# Side-chain changes in a nanobody against H-NS/StpA-binding protein 2

The nanobody (VHH) covered a largely helical surface of *Kluyvera* H-NS/StpA-binding protein 2, along with a short connecting loop and the end of the target chain. All structures and binding changes described here were computational predictions rather than experimental observations.

Target sequence: MTVLDYLLKFRKVNSLETLEKLYDHLNYSLTSTEELINMYRAADHRRAELVSGGRLYDVGQVPKSVWRFVQ

Starting binder: QVQLVESGGGLVQAGGSLRLSCAASGFTLYKYNTYWYRQAPGKEREWVAAIIAPKGQTRYADSVKGRFTISRDNAKNTVYLQMNSLKPEDTAVYYCNVVKRYFYGDYSLYWGQGTQVTVSA

Folding the sequences together gives this model.
């Protein structure tokens, strides 16, 4: 699965709380580190969207200023 | 200078034991999941075990469950793989692997050089 594939999964949820539960499940269950890196990138991307009031960004297009609000 | 170095491999008879080490430098290992993989000649690399950050939950491939134990020593910045009841089919190069974050959205894969395990009949 690509970064975009994981991002589309994460976009089905609309709160940081629900996102972190889905992330924790995948972080535990994935055994391919190539899959894991894509999932991690997508999760960070979705965290950035949610802290920006739910604004959607294309992959690779999260403004650098937004990352300071992601924990 | 992020580095992973595996050690502890060797030649052992079937039924024997070995402990592998994966020592990390340049970053704090316990903040990240650590994975052991192995690759036998002419075969695809396969997952063996994982320790999941930050709580340290462990997972194992079915082929090694009950025989192998992954553990972590945070003071030494090292992950271990205790391998008991070794079988000839465990013969492989063993690698540790970490996905490390540099910044949000910016991750890299780190592999060690591998350590050879050979189990004779």
């Amino acid at each position: 699965m690509t970064v975009l594939d994981y991002l589309l999964k994460f976009r089905k949820v609309n709160s940081l709380e629900t996102l972190e539960k889905l992330y924790d499940h995948l972080n535990y269950s994935l055994t391919s580190t190539e899959e894991l890196i894509n999932m991690y990138r997508a999760a960070d991307h979705r965290r950035a969207e949610l802290v920006s009031g739910g604004r959607l960004y294309d992959v690779g297009q999260v403004p650098k200023s937004v990352w300071r609000f992601v924990q | 200078q992020v580095q992973l170095v595996e050690s502890g491999g060797g030649l052992v008879q079937a039924g024997g034991s070995l402990r592998l080490s994966c020592a990390a430098s340049g970053f704090t290992l316990y903040k990240y999941n650590t994975y052991w993989y192995r690759q036998a000649p002419g075969k695809e690399r396969e997952w063996v075990a994982a320790i999941i950050a930050p709580k340290g939950q462990t997972r194992y491939a079915d082929s090694v469950k009950g025989r192998f134990t992954i553990s972590r020593d945070n003071a030494k910045n090292t992950v271990y793989l205790q391998m008991n009841s070794l079988k000839p089919e465990d013969t492989a190069v063993y690698y540790c692997n970490v996905v490390k974050r540099y910044f949000y959205g910016d991750y890299s894969l780190y592999w060690g050089q591998g350590t050879q395990v050979t189990v004779s009949a």

Residues were numbered sequentially along each chain, not by an antibody scheme. The covered surface comprised target N27 to T33, a helical face bearing L36, I37, Y40, R41 and D44, and a patch formed by W67, V70 and Q71. Each mutant was made from, and compared with, the best design so far, termed the incumbent.

## R59Q

Binder R59, in CDR2, lay against target Y28 and S29 and hydrogen-bonded to their backbones. Put simply, changing it to glutamine was predicted to make the binder stick far less tightly. No reliable pose emerged. Shorter and uncharged, glutamine probably could not reproduce arginine's backbone bonds.

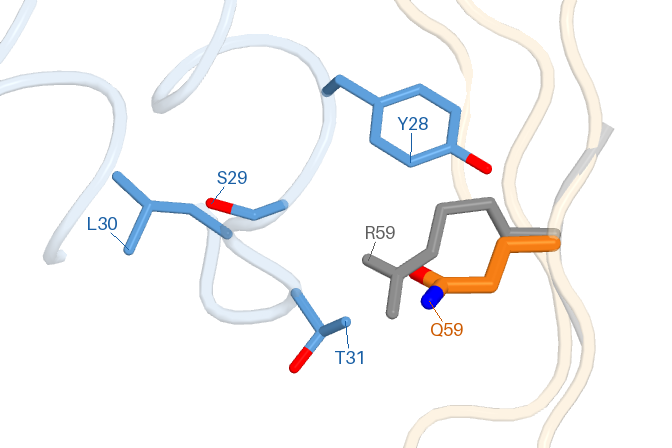
R59Q laid onto the earlier pose near target Y28 to T31, with the old side chain gray, the new one orange and target residues blue. Here and below, any dashes link polar atoms that lie close in one sampled model; the text counts only contacts that most of the models share.

## V99L

Binder V99, in CDR3, touched target T33, L36, I37 and Y40. Relative to the incumbent, leucine made the predicted interaction far weaker. It kept all but T33, which also lost contact with binder Y35 and hydrogen bonds to binder Y37 and N97. Gains elsewhere, including a salt bridge from binder R101 to target D44, did not compensate. The longer side chain may have pried the surfaces apart around T33.

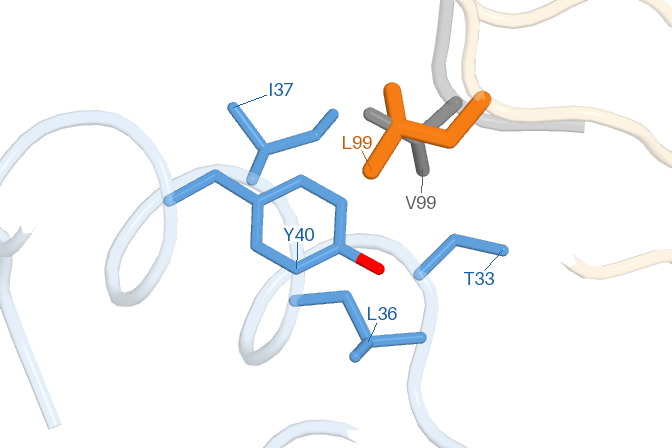
V99L with target T33, L36, I37 and Y40.

## Y35D

Binder Y35, in CDR1, rested on target T33 and L36. Aspartate rendered the modelled binder less sticky toward the target. It made no lasting contact, and binder N33 and Y37 lost hydrogen bonds to the target backbone, although R101 again paired with target D44. A short, charged group was presumably poor cover for the nonpolar surface beneath the ring.

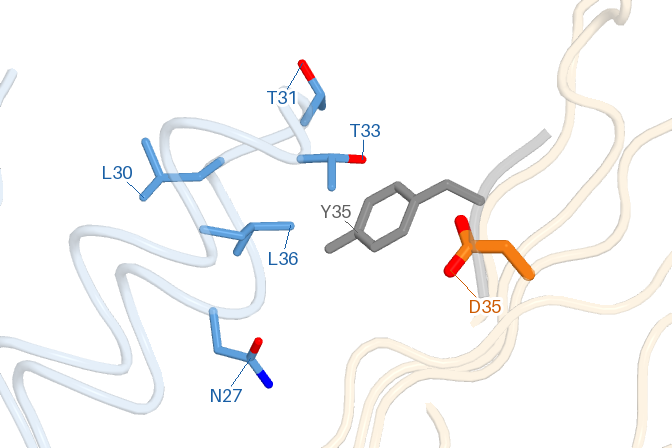
Y35D with target N27, L30, T31, T33 and L36.

## F103V

Binder F103, in CDR3, touched target W67. With valine in its place, the binder was predicted to stick about as tightly as before. The smaller residue had no persistent target contact, suggesting that this meeting of aromatic rings had contributed little. The starting design remained the incumbent.

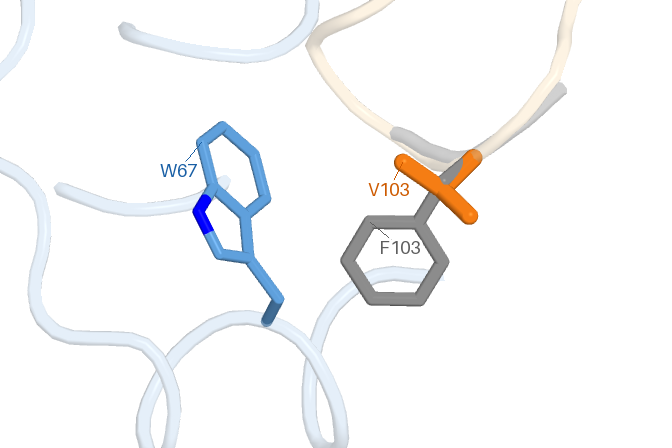
F103V with target W67.

## V99S

Serine replaced binder V99, the residue nestled among target T33, L36, I37 and Y40. The computed interaction was far weaker than the incumbent's, and the binder could not be placed with confidence. Serine probably left this largely hydrophobic site underfilled. Together with V99L, this suggested a need for both nonpolar character and a close fit.

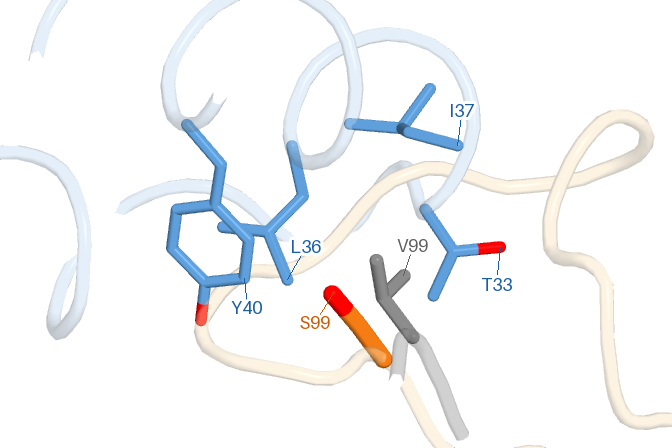
V99S laid onto the earlier pose, with target T33, L36, I37 and Y40.

## R59H

Histidine was substituted for binder R59, the hydrogen-bond donor to the backbone of target Y28 and S29. The change was predicted to leave the binder far less sticky, and the pose was uncertain. Histidine can donate hydrogen bonds but, like glutamine, likely lacked the necessary reach and geometry.

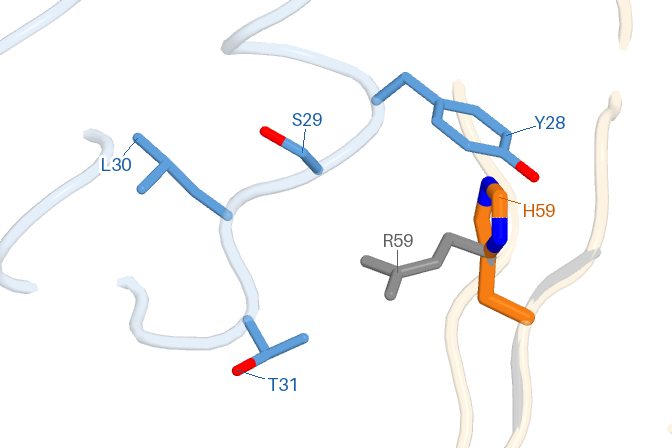
R59H laid onto the earlier pose, with target Y28 to T31.

## N33W

Binder N33, in CDR1, hydrogen-bonded to both the side chain and backbone of target N27. Tryptophan was expected to make the binder hold on far less tightly. No dependable pose was available to explain this, but a bulky indole plausibly crowded a site suited to a small amide.

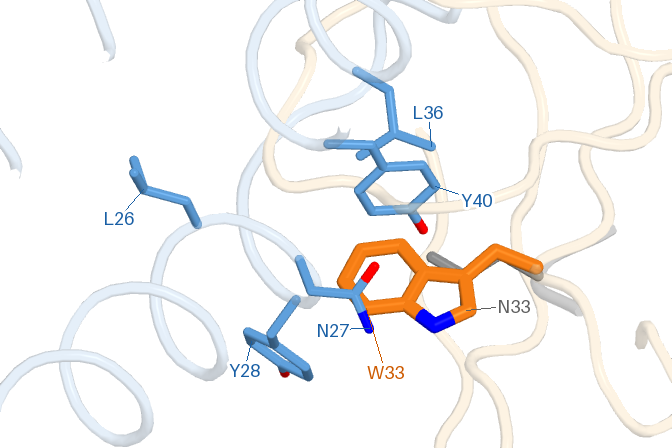
N33W laid onto the earlier pose, with target L26, N27, Y28, L36 and Y40.

## L109M

Binder L109, in CDR3, touched only target T33. Relative to the incumbent, methionine made the predicted interaction stronger. It retained T33 and extended to E34 and I37, while binder F103 left target W67. The flexible, unbranched side chain apparently lay along more of the helix than leucine could. This mutant became the incumbent.

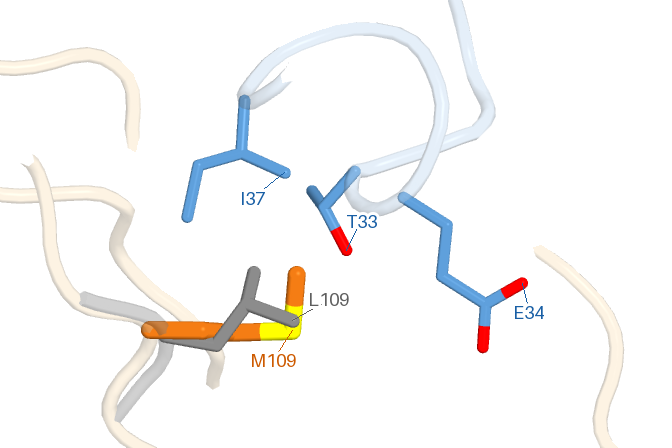
L109M with target T33, E34 and I37.

## R59F

In the L109M background, phenylalanine replaced binder R59, which bonded to the backbone of target Y28 and S29. This rendered the modelled binder far less sticky. It adopted a different pose, with F59 against target T33, L36, I37 and Y40. The ring has no hydrogen-bond donor, and all the replacements at this position were consistent with arginine anchoring the original orientation.

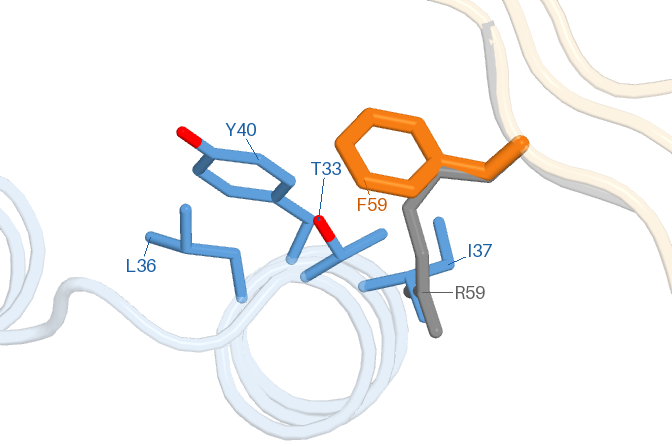
R59F with target T33, L36, I37 and Y40, the old binder laid onto the new pose.

## Y104N

In the current incumbent, binder Y104 of CDR3 contacted only target W67. Put simply, asparagine was predicted to make the binder stick far less tightly. N104 still touched W67 and gained a backbone hydrogen bond to target D44, and binder F103 reached target Q71. However, binder Y107 lost its backbone bond to target R41 and its packing against D44. The cost may have come from unsettling this neighbor in the loop.

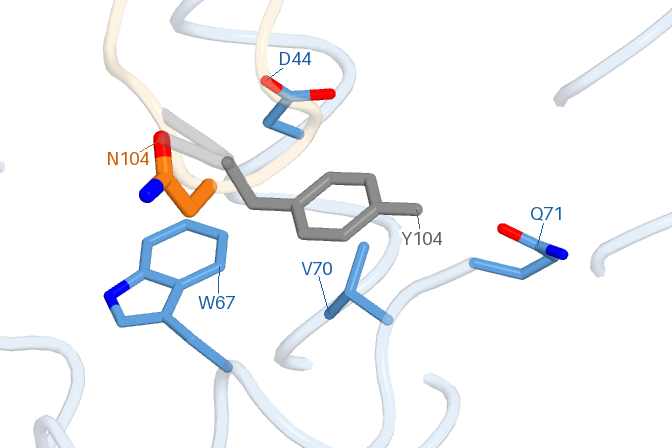
Y104N with target D44, W67, V70 and Q71.

## M109E

Binder M109 spanned target T33, E34 and I37. Glutamate made the computed interaction far weaker than the incumbent's. Only the T33 contact survived, and binder N33 lost its bond to the backbone of target N27. Although similar to methionine in length, glutamate was probably repelled by E34 and ill matched to the hydrophobic I37.

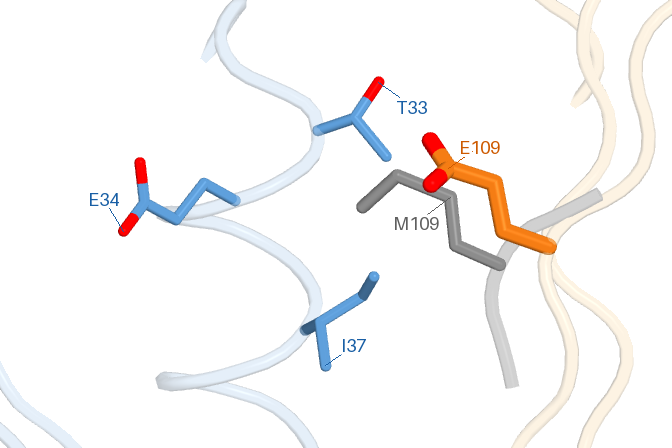
M109E with target T33, E34 and I37.

## I52W

Binder I52, in CDR2, leaned against target Y28. Tryptophan left the binder far less sticky in the prediction. W52 kept Y28, touched target N27 and hydrogen-bonded to its backbone, and binder F103 regained target W67. Meanwhile, binder N33 lost its own bond to that backbone, and R59 stopped packing against target S29. The large ring seemed to gain contacts at its neighbors' expense.

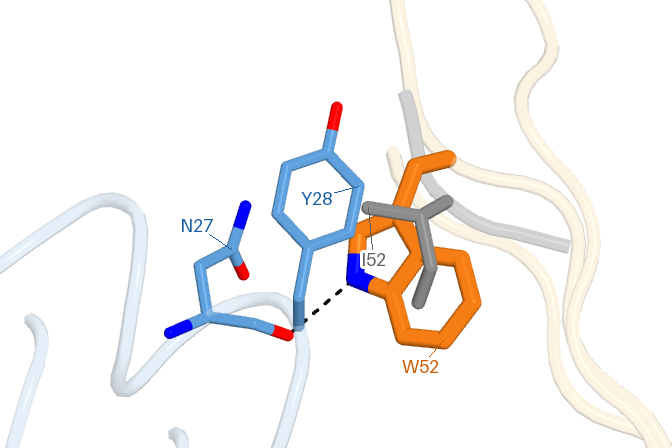
I52W with target N27 and Y28.

## I52Y

Tyrosine was next tried in place of binder I52, beside target Y28. The binder was predicted to stick less tightly, though the loss was smaller than with tryptophan. Y52 retained Y28, and binder W111 reached target T33. However, binder N33 again lost its bond to the target N27 backbone, while R59 and Y35 no longer lay against target Y28 and T33, respectively. Both aromatics were probably too bulky here.

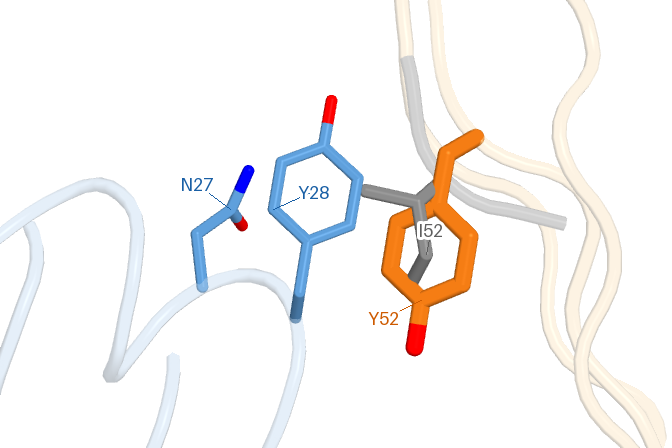
I52Y with target N27 and Y28.

## Y107D

Binder Y107, in CDR3, lay across target I37, Y40, R41 and D44, hydrogen-bonding to D44 and, through its backbone, to R41. Relative to the incumbent, aspartate made the predicted interaction far weaker. D107 held no consistent contact, the pose shifted, and binder N33, Y37 and I52 lost interactions. Removing the broad ring likely cost an anchor, perhaps compounded by repulsion from target D44.

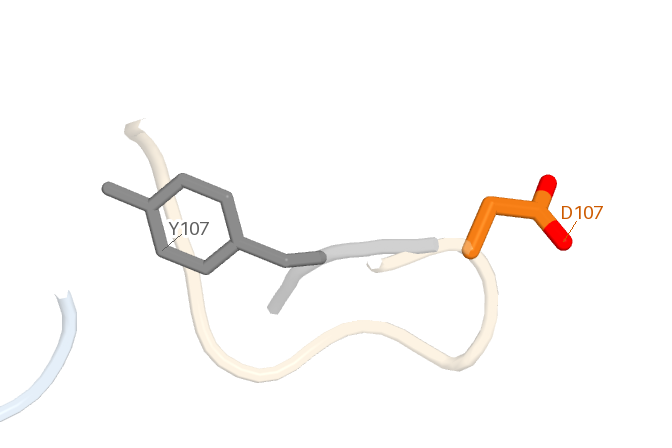
Y107D, with the old binder laid onto the new pose and no target residue close enough to be drawn.

## Y104P

Proline replaced binder Y104, whose only partner in the incumbent was target W67. This change rendered the modelled binder stickier. P104 touched both W67 and V70 of the target, with no losses elsewhere. Unlike asparagine, proline offered a compact nonpolar ring, and its restricted backbone may have steadied CDR3. This mutant, which retained M109, became the incumbent.

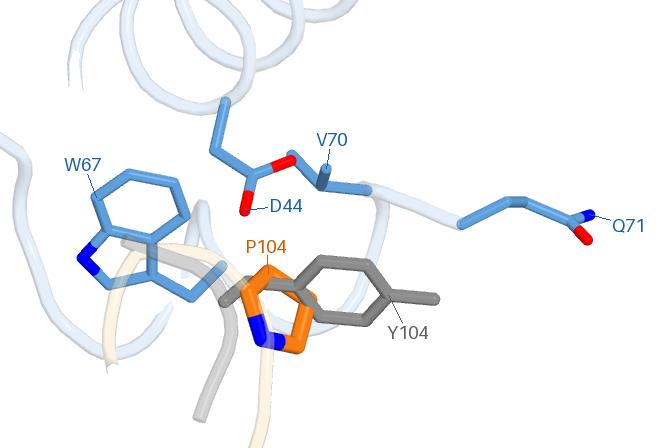
Y104P with target D44, W67, V70 and Q71.

## Y107S

In the new incumbent, serine replaced binder Y107, which covered target I37, Y40, R41 and D44. The binder was predicted to stick far less tightly. S107 touched only I37, and the hydrogen bonds to R41 and D44 disappeared. Because neutral serine fared poorly, as aspartate had, loss of tyrosine's area and reach was the likelier shared cause than charge.

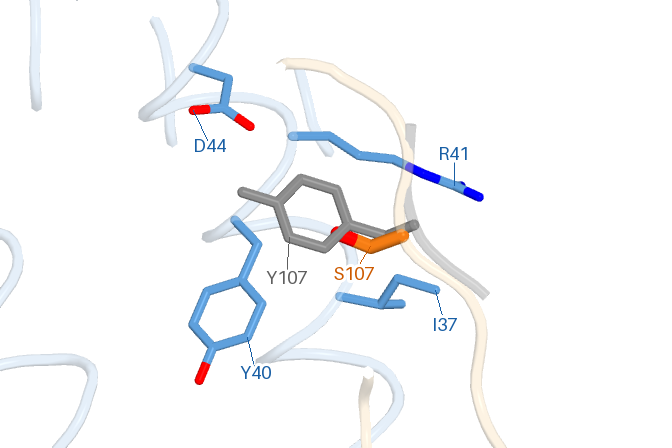
Y107S with target I37, Y40, R41 and D44.

## The resulting design

The best design overall carried L109M and Y104P. Its interface was modelled with confidence, and its predicted binding was far stronger than that of the starting nanobody.

Final binder: QVQLVESGGGLVQAGGSLRLSCAASGFTLYKYNTYWYRQAPGKEREWVAAIIAPKGQTRYADSVKGRFTISRDNAKNTVYLQMNSLKPEDTAVYYCNVVKRYFPGDYSMYWGQGTQVTVSA

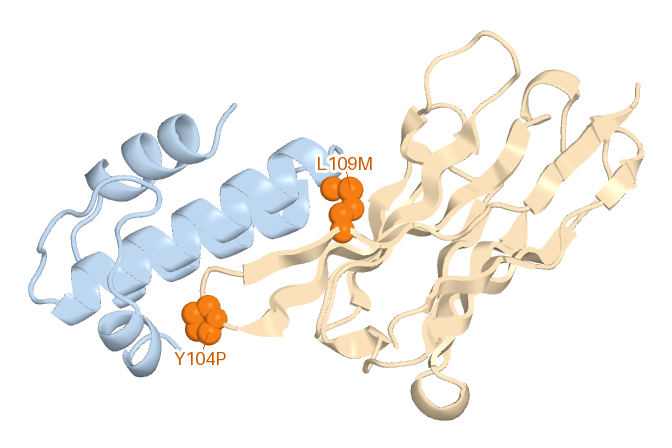
The final complex, with the target pale blue, the binder pale orange and the side chains that differ from the start as orange spheres.

## What the target favored

Near target N27 to S29, the predictions favored precise polar contacts: arginine at binder position 59 and asparagine at 33, with a compact isoleucine at 52. Along the helix, they favored tyrosine at binder position 35, a snug valine at 99, tyrosine at 107 and a flexible, uncharged methionine at 109. Beside target W67 and V70, proline was preferred at 104, while 103 tolerated a smaller residue. Binder Y37, W47, N97 and G105 also contacted the target but were not varied.

The predictions argued against acidic residues at binder positions 35, 107 and 109, extra bulk at 33, 52 and 99, serine at 99 or 107, and asparagine at 104. They favored added nonpolar contact that left the existing hydrogen bonds intact over new contacts that displaced them.